The target is the DUF4325 domain-containing protein from Lactococcus.

Target sequence: MRIILNFDKTTSRLAGNPYGKEVYHSQVEDKYINYSEPLTVVFPDNIKKVASSFVQGFFTVLVSKIGYEGIEEKVTIEAGSPKIAEDILGRIR

Starting antibody, heavy and light variable domains: VH: QVQLQQSGAELARPGASVKLSCKASGYTSTKIRLSWVKQRTGQGLEWIGENNLYYGYTYHNEKFRGKATLTADKSSSTAYVQLSSLTSEDSAVYFCARAQSFFSLAYWGQGTLVTVSA VL: DVLMTQTPLSLPVSLGDQASISCRSSQSLVNIFGVMPLEWYLQKPGQSPKLLIYKVSNRASGVPDRFSGSGSGTDFTLKISRVEAEDLGVYYCFQGVQKPYTFGGGTKLEIK

In silico complex, binder last:
């Protein structure tokens, strides 16, 4: 399953645990219900930085369902560049 | 079973370059991260960096900036490290290792000895 | 960089003794999900390192139950309940929380 996250076009930085939870709840939770399938999460090109607090909030529910190792196994991050995707993955670690 | 086959020993002169390889086999996962680790004779382990073959991204430890250049060929599941401007300080065994999870370096190659001498 | 400090540098033992190796990190190894990517490796003479323990206390496949890991935050311990000849070598702790990933300086387990 591939989910493209939607943000205001003027937004370049994502931060905040409650905001991360809200984005997961509103844009992912009802769509990604079969955890045996891979999930690709796409951050739009206008997003240049994602803080650890946002990542923590965003993945809170999914970590509770499939575990920390389940995130590595099932989740792929796509972003405006490979560096941005790796930085987001680095927040999970 | 996962196997990491490293290239053979290198003997080089100061100022030269060598390129070491590590081929991963024996698995079906496309999410491959390969680390390089340096060990000088009688010394500890130093993490050089990693190739993330899935994203095509490389992290270089700042200590090795300008010394070690990590590249990879995703189609052959092969990682490379090029060591440039060799000195006696670069004489070491170079291991490749594969992450099984985010961190667990569960699979190690046999190591490649690099000897730099005049 | 996260500095990993191991003590002792050398640990002479008799076979059958208990051994204890300490690892301290210069900052907390707890990640944003409460997981600690702290690992232990054994390198026997002439061999590649072998993973023993991951996430502080989980034994890797094929590792005997005489090996146990513990600790939290910045203080970690590897214990060997009854040292056997095959346990001799150099032990390294390793952190996978912050790049660059770093190893401890090593502890050589050797016969008295």
């Amino acid at each position: 399953m591939r989910i493209i996250l939607n943000f205001d076009k003027t937004t370049s930085r994502l931060a905040g645990n409650p905001y991360g939870k809200e984005v997961y709840h509103s844009q992912v939770e009802d769509k990604y219900i079969n955890y045996s399938e891979p999930l690709t999460v796409v951050f739009p090109d206008n997003i240049k930085k994602v803080a650890s607090s946002f990542v923590q909030g965003f993945f809170t529910v999914l970590v509770s369902k499939i575990g920390y190792e389940g995130i590595e196994e099932k989740v792929t991050i796509e972003a405006g560049s490979p560096k941005i995707a790796e930085d987001i993955l680095g927040r999970i670690r | 079973q996962v196997q990491l086959q490293q290239s053979g020993a290198e003997l080089a002169r100061p100022g030269a370059s060598v390129k070491l390889s590590c081929k991963a086999s024996g698995y079906t996962s496309t999410k491959i991260r390969l680390s390089w680790v340096k060990q000088r004779t009688g010394q500890g382990l130093e993490w050089i960096g990693e190739n993330n073959l899935y994203y095509g991204y490389t992290y270089h430890n700042e200590k090795f900036r300008g010394k070690a250049t990590l590249t990879a060929d995703k189609s052959s599941s092969t990682a490379y490290v090029q060591l440039s401007s060799l000195t006696s300080e670069d004489s070491a065994v170079y291991f490749c290792a594969r992450a099984q999870s985010f961190f667990s370096l569960a699979y190690w190659g046999q190591g490649t000895l690099v000897t730099v001498s005049a | 960089d996260v500095l990993m400090t191991q003590t002792p540098l050398s640990l002479p033992v008799s076979l059958g003794d208990q051994a204890s190796i300490s690892c301290r990190s210069s900052q907390s190894l707890v990640n944003i999900f409460g997981v600690m990517p702290l690992e232990w490796y054994l390198q026997k003479p002439g061999q590649s390192p072998k993973l023993l323990i991951y996430k502080v206390s989980n034994r890797a496949s094929g590792v005997p139950d005489r090996f146990s890991g513990s600790g939290s935050g910045t203080d970690f311990t590897l214990k060997i309940s009854r040292v056997e000849a095959e346990d001799l070598g150099v032990y390294y702790c390793f952190q996978g929380v912050q790049k660059p990933y770093t190893f401890g300086g090593g502890t050589k387990l050797e016969i008295k």

The structures and binding effects described here are all computed, and however plausible they look, none has been measured.

Of the two, the starting design and the heavy F102Y + light F33L variant, the better predicted binder of the target was the starting design. Residues are counted sequentially along each chain, which puts heavy 102 in CDR-H3 and light 33 in CDR-L1. Neither antibody could be placed reliably on the target, so there were no contacts to explain the loss, and nothing to say which substitution caused it. The starting design remained the working design.

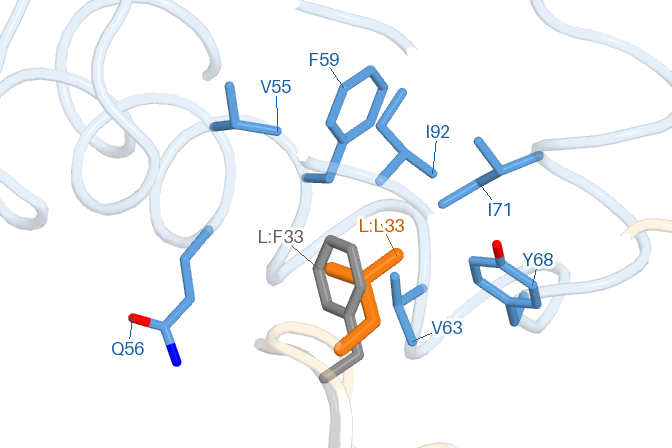
Light F33L, with the old side chain in gray, the new one in orange and target residues V55, Q56, F59, V63, Y68, I71 and I92 in blue. Each close-up shows one of several predicted models, with close polar atoms joined by dashes; a bond that most other predictions lack is treated as absent in the text.

Quick pass on heavy Y57F: it seemed to help binding, with a large predicted gain. This CDR-H2 substitution removes only a hydroxyl group. Y57 had no dependable placement, whereas F57 settled against P82, A85, E86 and L89 on a target helix. A likely reason is that a purely apolar ring suits the greasy part of that surface better than one carrying a polar group. F57 was carried forward.

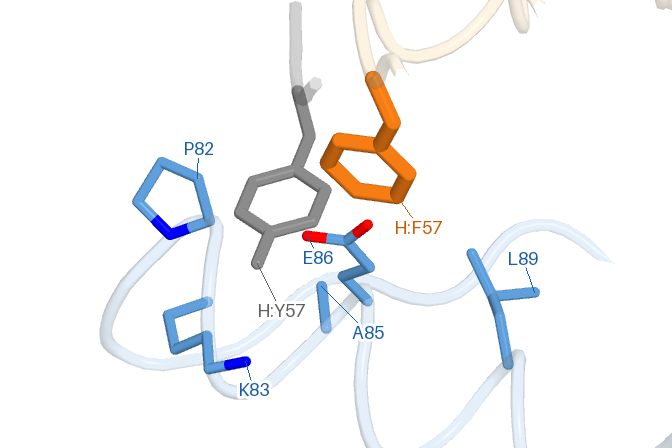
Heavy Y57F beside target residues P82, K83, A85, E86 and L89.

The binder was next altered by heavy N52D + light P37R, and its predicted grip on the target was thereby tightened, by a plain margin. In CDR-H2, N52 had made only slight contact with the target's R93, while D52 formed a salt bridge with it. In CDR-L1, P37 had grazed the target's Y68, and R37 packed against it. Light I32 also gained contacts with V55 and R91, although heavy K31 and F102 gave up some of theirs. Pairing opposite charges at R93 probably helped, but the two substitutions were not separated. Both joined the working design.

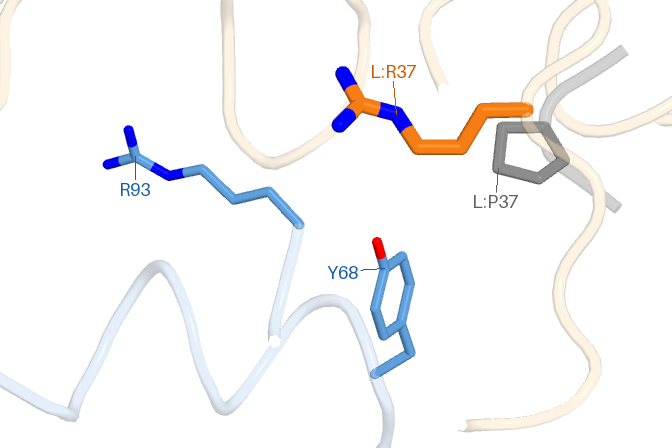
Light P37R beside target residues Y68 and R93.

Consider heavy F102S + light R37Y, which tended to worsen binding, and by a large predicted margin. Heavy F102 had packed on the target's Y68, E69 and E72; S102 held no lasting contact. Light Y37 kept only a light touch on Y68, and the salt bridge between heavy D52 and R93 disappeared. Serine is too small and polar to replace a phenylalanine ring, which may explain part of the drop, though the share due to R37Y is unknown. Both substitutions were dropped.

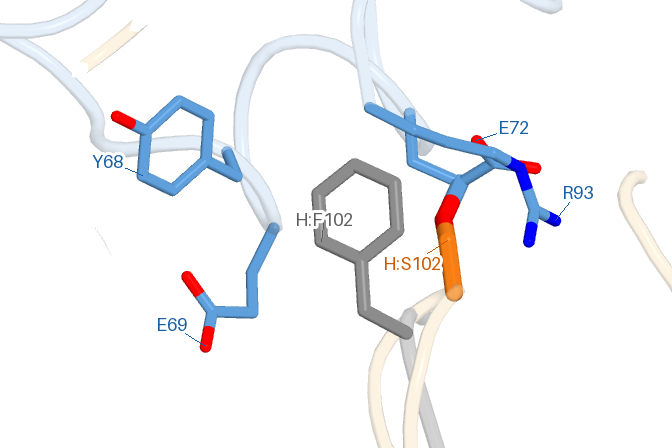
Heavy F102S beside target residues Y68, E69, E72 and R93.

Scored next was the heavy S101G + light G96L variant; the verdict was beneficial, a plain predicted improvement. Neither position gained a meaningful contact of its own: heavy 101, in CDR-H3, brushed E72 before and after, and light 96, in CDR-L3, had no stable contact either way. The visible change was next door, where heavy F102 let go of E69 and packed on I71, I92 and R93. Glycine's flexibility may have let the loop shift, but the contacts cannot say which substitution mattered. Both were kept.

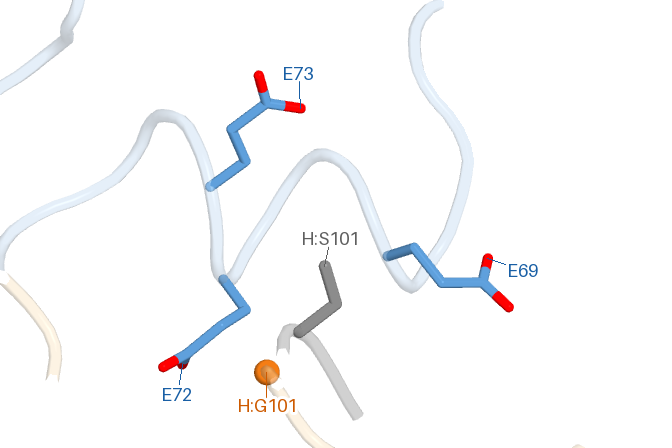
Heavy S101G beside target residues E69, E72 and E73.

Of the working design and the heavy Y54S + heavy F57G variant, the better predicted binder was the working design, by a wide margin. Both positions are in CDR-H2. Y54 had packed on the target's T76 and hydrogen-bonded to it, and S54 did neither. F57 had covered P82, A85, E86 and L89, and G57 merely grazed E86. Losing two aromatic side chains at once probably stripped away much of the packing, and small gains by heavy Y55 and light N31 did not make up for it. The working design kept Y54 and F57.

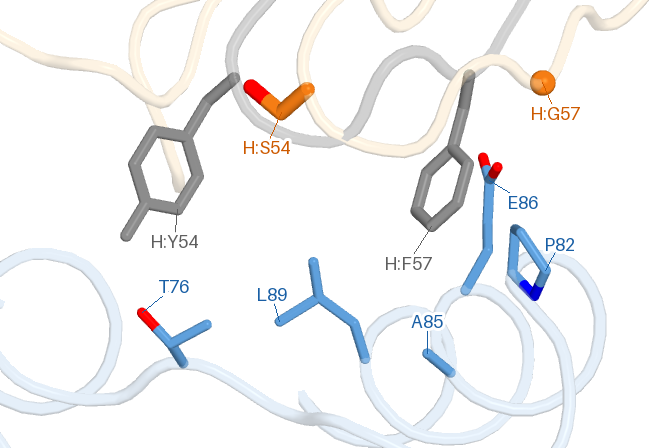
Heavy Y54S and F57G beside target residues T76, P82, A85, E86 and L89.

Quick pass on heavy F103I + light F33L: the pair seemed to help binding, a plain predicted gain. Yet the contacts at both positions shrank. Heavy F103, in CDR-H3, had packed on Y68 and E69, while I103 held nothing steadily. Light F33 had touched Q56, F59, V63, Y68 and I92, and L33 kept only F59, Y68 and I92. Elsewhere, heavy F102 returned to E69 but left I71, E72 and I92, and light R37 gained a hydrogen bond to Y68. These changes do not clearly explain the improvement. Both substitutions were carried forward.

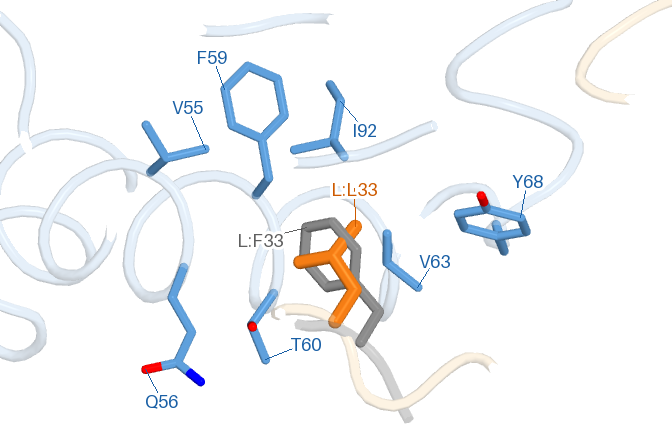
Light F33L beside target residues V55, Q56, F59, T60, V63, Y68 and I92.

The binder was altered by light R37W, and its predicted grip on the target was thereby loosened, severely. R37 had hydrogen-bonded to the target's Y68 and to the backbone of R93. With W37, the complex could no longer be placed reliably. Tryptophan is bulky and uncharged, so it probably could not stand in for arginine's set of hydrogen bonds. R37 stayed.

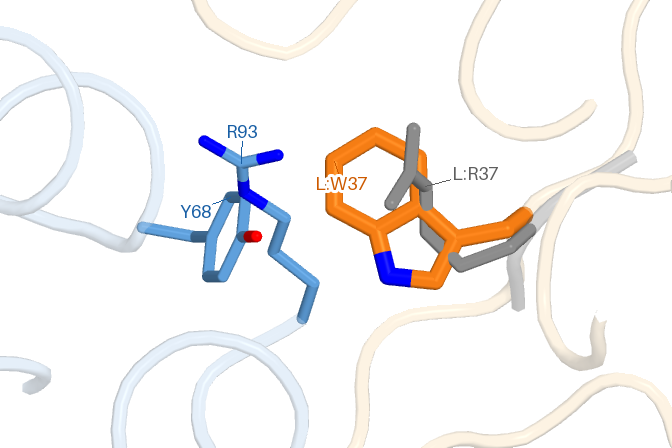
Light R37W beside target residues Y68 and R93.

Consider heavy D52G, which tended to worsen binding, by a plain predicted margin. D52 had held R93 through a salt bridge, and G52, having no side chain, made no steady contact. Heavy Y54 also lost its hydrogen bond to T76, and heavy E50 came close to the target's E86, a pairing of like charges. The lost salt bridge is the simplest explanation. D52 was retained.

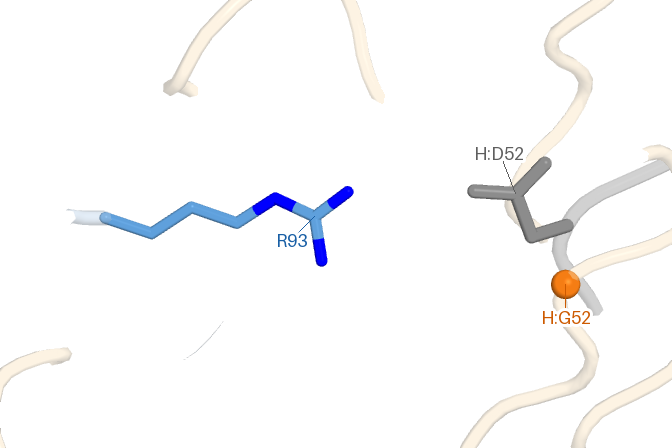
Heavy D52G beside target residue R93.

Scored next was the heavy Y55V + heavy G101N variant; the verdict was detrimental, with a large predicted loss. Y55, in CDR-H2, had packed on T76, I77 and L89 and hydrogen-bonded to the backbone of I77. The variant had no dependable placement. Valine cannot make a side-chain hydrogen bond and has no ring, which may have contributed, but G101N was not tested apart from it. The working design was unchanged.

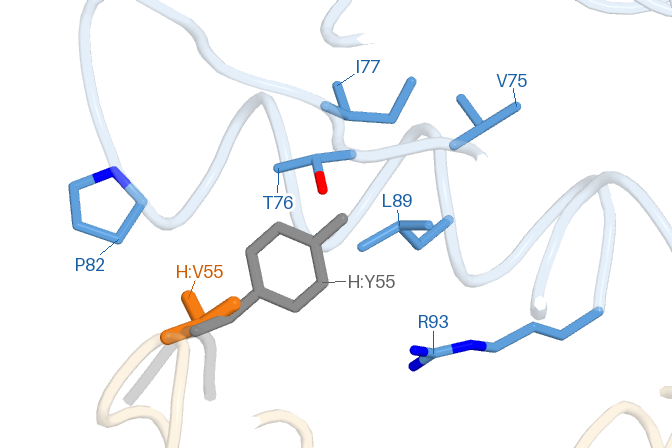
Heavy Y55V, with the variant laid onto the earlier design's pose, beside target residues V75, T76, I77, P82, L89 and R93.

Of the working design and the light L33V variant, the better predicted binder was the working design, by a wide margin. L33 had packed on F59, Y68 and I92; V33 kept the first two and exchanged I92 for V63. Light N31 and I32 even picked up contacts with I92. Valine is slightly smaller than leucine and may fill the space less well, but the contacts hardly account for so large a drop. L33 was kept.

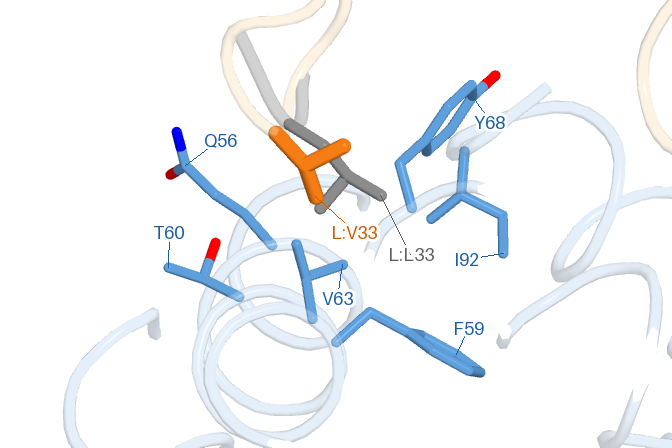
Light L33V beside target residues Q56, F59, T60, V63, Y68 and I92.

Quick pass on heavy F57Y + heavy G101S: the pair seemed to hurt binding, a plain predicted loss. Y57 still packed on P82 and E86, but exchanged A85 and L89 for K83. Position 101 brushed E72 as before. Light K99 gained a salt bridge with E86, which was evidently not enough. The added hydroxyl may have drawn the ring away from the apolar residues, though G101S could have played a part. Neither substitution was adopted.

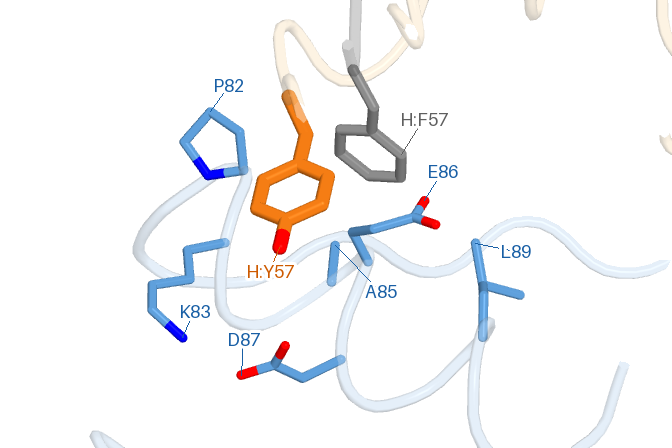
Heavy F57Y beside target residues P82, K83, A85, E86, D87 and L89.

The binder was altered by light L96A, and its predicted grip on the target was thereby loosened by a large margin. L96 had only grazed R93, and A96 made no steady contact, so little was lost directly. Light L33 meanwhile exchanged F59 for V63. The contacts do not explain the size of the effect; the larger apolar side chain may matter inside the antibody more than against the target. L96 stayed.

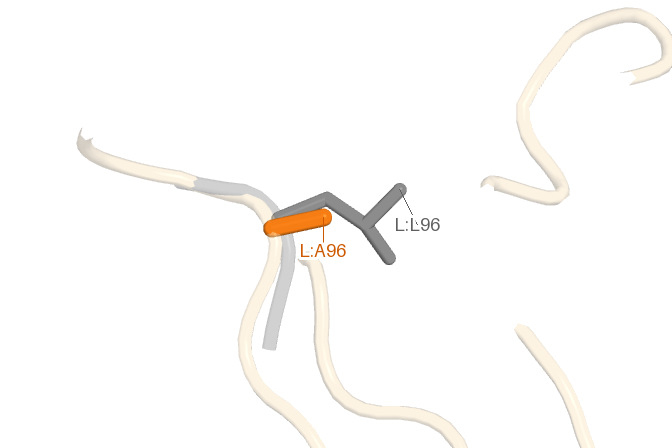
Light L96A, where no target residue lies close enough to be drawn.

Consider heavy R33W + heavy G101H, which tended to worsen binding, with a large predicted loss. R33, in CDR-H1, had packed on R93 despite their like charges. W33 packed on R93 and L89, and H101 packed on E72, so both positions gained contact. The cost showed elsewhere: heavy D52 lost its salt bridge with R93 and ended up near the like-charged E86, while Y54 lost its hydrogen bond to T76. Disturbing the neighboring CDR-H2 contacts may have outweighed the gains, but neither substitution can be singled out. Both were dropped.

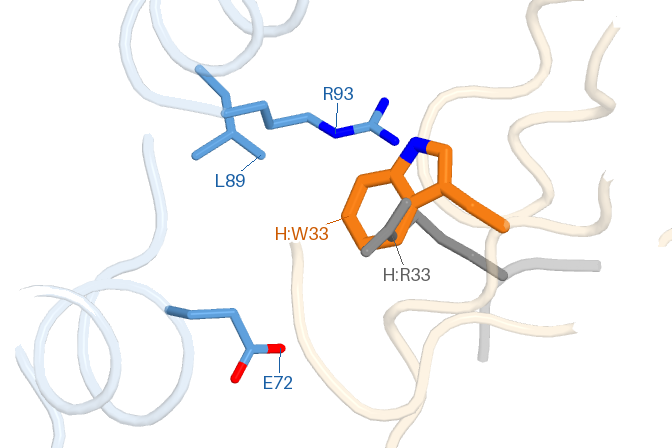
Heavy R33W beside target residues E72, L89 and R93.

Scored next was the heavy F57R variant; the verdict was detrimental, a plain predicted loss. R57 formed a salt bridge with E86 and packed on P82, K83 and E86, but it gave up A85 and L89. A charged side chain probably suits that apolar patch poorly, even with an acidic partner nearby. F57 was kept.

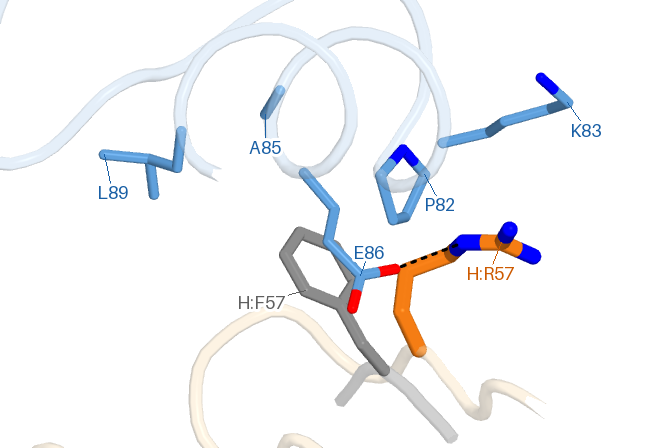
Heavy F57R beside target residues P82, K83, A85, E86 and L89.

Of the working design and the heavy F102R variant, the better predicted binder was the working design, by a wide margin. R102 still packed on Y68 and E69, just as F102 had. Around it, heavy Y54 lost its hydrogen bond to T76, and light L33 exchanged F59 for V63. Replacing an apolar ring with a charged chain probably weakened the packing without earning a salt bridge in return. F102 stayed.

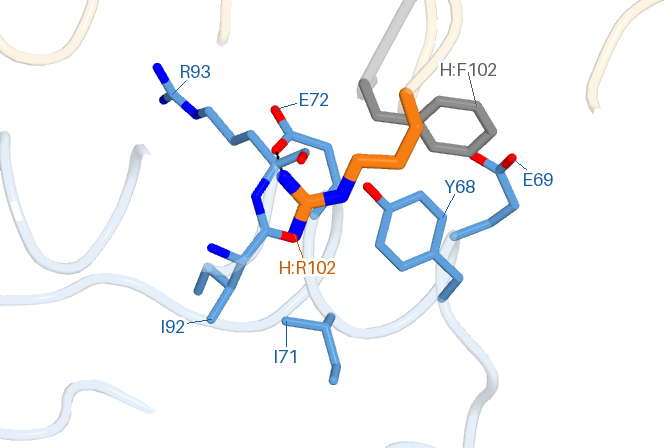
Heavy F102R beside target residues Y68, E69, I71, E72, I92 and R93.

The best design overall was therefore the one that came out of heavy F103I + light F33L. It combines heavy N52D, Y57F, S101G and F103I with light F33L, P37R and G96L, and its predicted binding is far better than that of the starting design.

Final antibody, heavy and light variable domains: VH: QVQLQQSGAELARPGASVKLSCKASGYTSTKIRLSWVKQRTGQGLEWIGENDLYYGFTYHNEKFRGKATLTADKSSSTAYVQLSSLTSEDSAVYFCARAQGFISLAYWGQGTLVTVSA VL: DVLMTQTPLSLPVSLGDQASISCRSSQSLVNILGVMRLEWYLQKPGQSPKLLIYKVSNRASGVPDRFSGSGSGTDFTLKISRVEAEDLGVYYCFQLVQKPYTFGGGTKLEIK

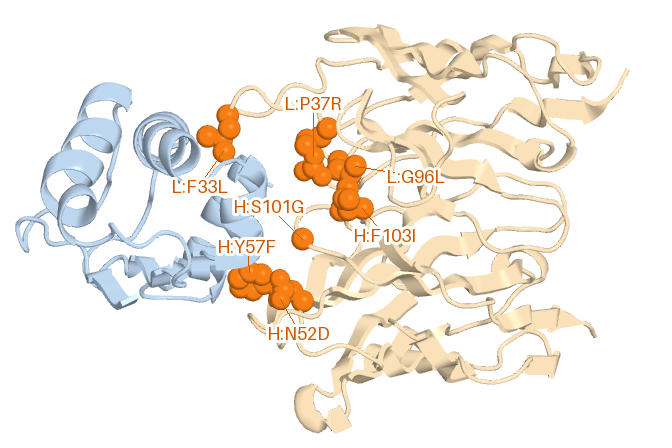
The whole final complex, with the target in pale blue, the binder in pale orange and the side chains that differ from the start as orange spheres.

What the predictions favor against this target is an apolar aromatic ring on the helix surface formed by P82, A85, E86 and L89. Heavy F57 fills that role, and tyrosine, arginine and glycine all fared worse there, though tyrosine and glycine were tried alongside other changes. Nearby, R93 calls for an acidic partner: heavy D52 supplies it, and removing that side chain alone cost predicted binding. Heavy Y54 and Y55 combine packing and hydrogen bonds along T76 and I77, and are best left as tyrosines, although each was tested only in a pair.

Around Y68 and E69, heavy F102 should stay phenylalanine; arginine failed there on its own, and serine and tyrosine failed in combinations. Light R37 should keep its hydrogen bonds to Y68 and the R93 backbone, since tryptophan was much worse. Light 33 favors leucine over valine against F59, Y68 and I92, while its advantage over phenylalanine is unproven, because that swap lost in one pairing and won in another. Light L96 is worth keeping over alanine even though it hardly meets the target. Above all, avoid putting charge or polarity where heavy F57 and F102 pack, and do not count on a new contact to repay the loss of an established one.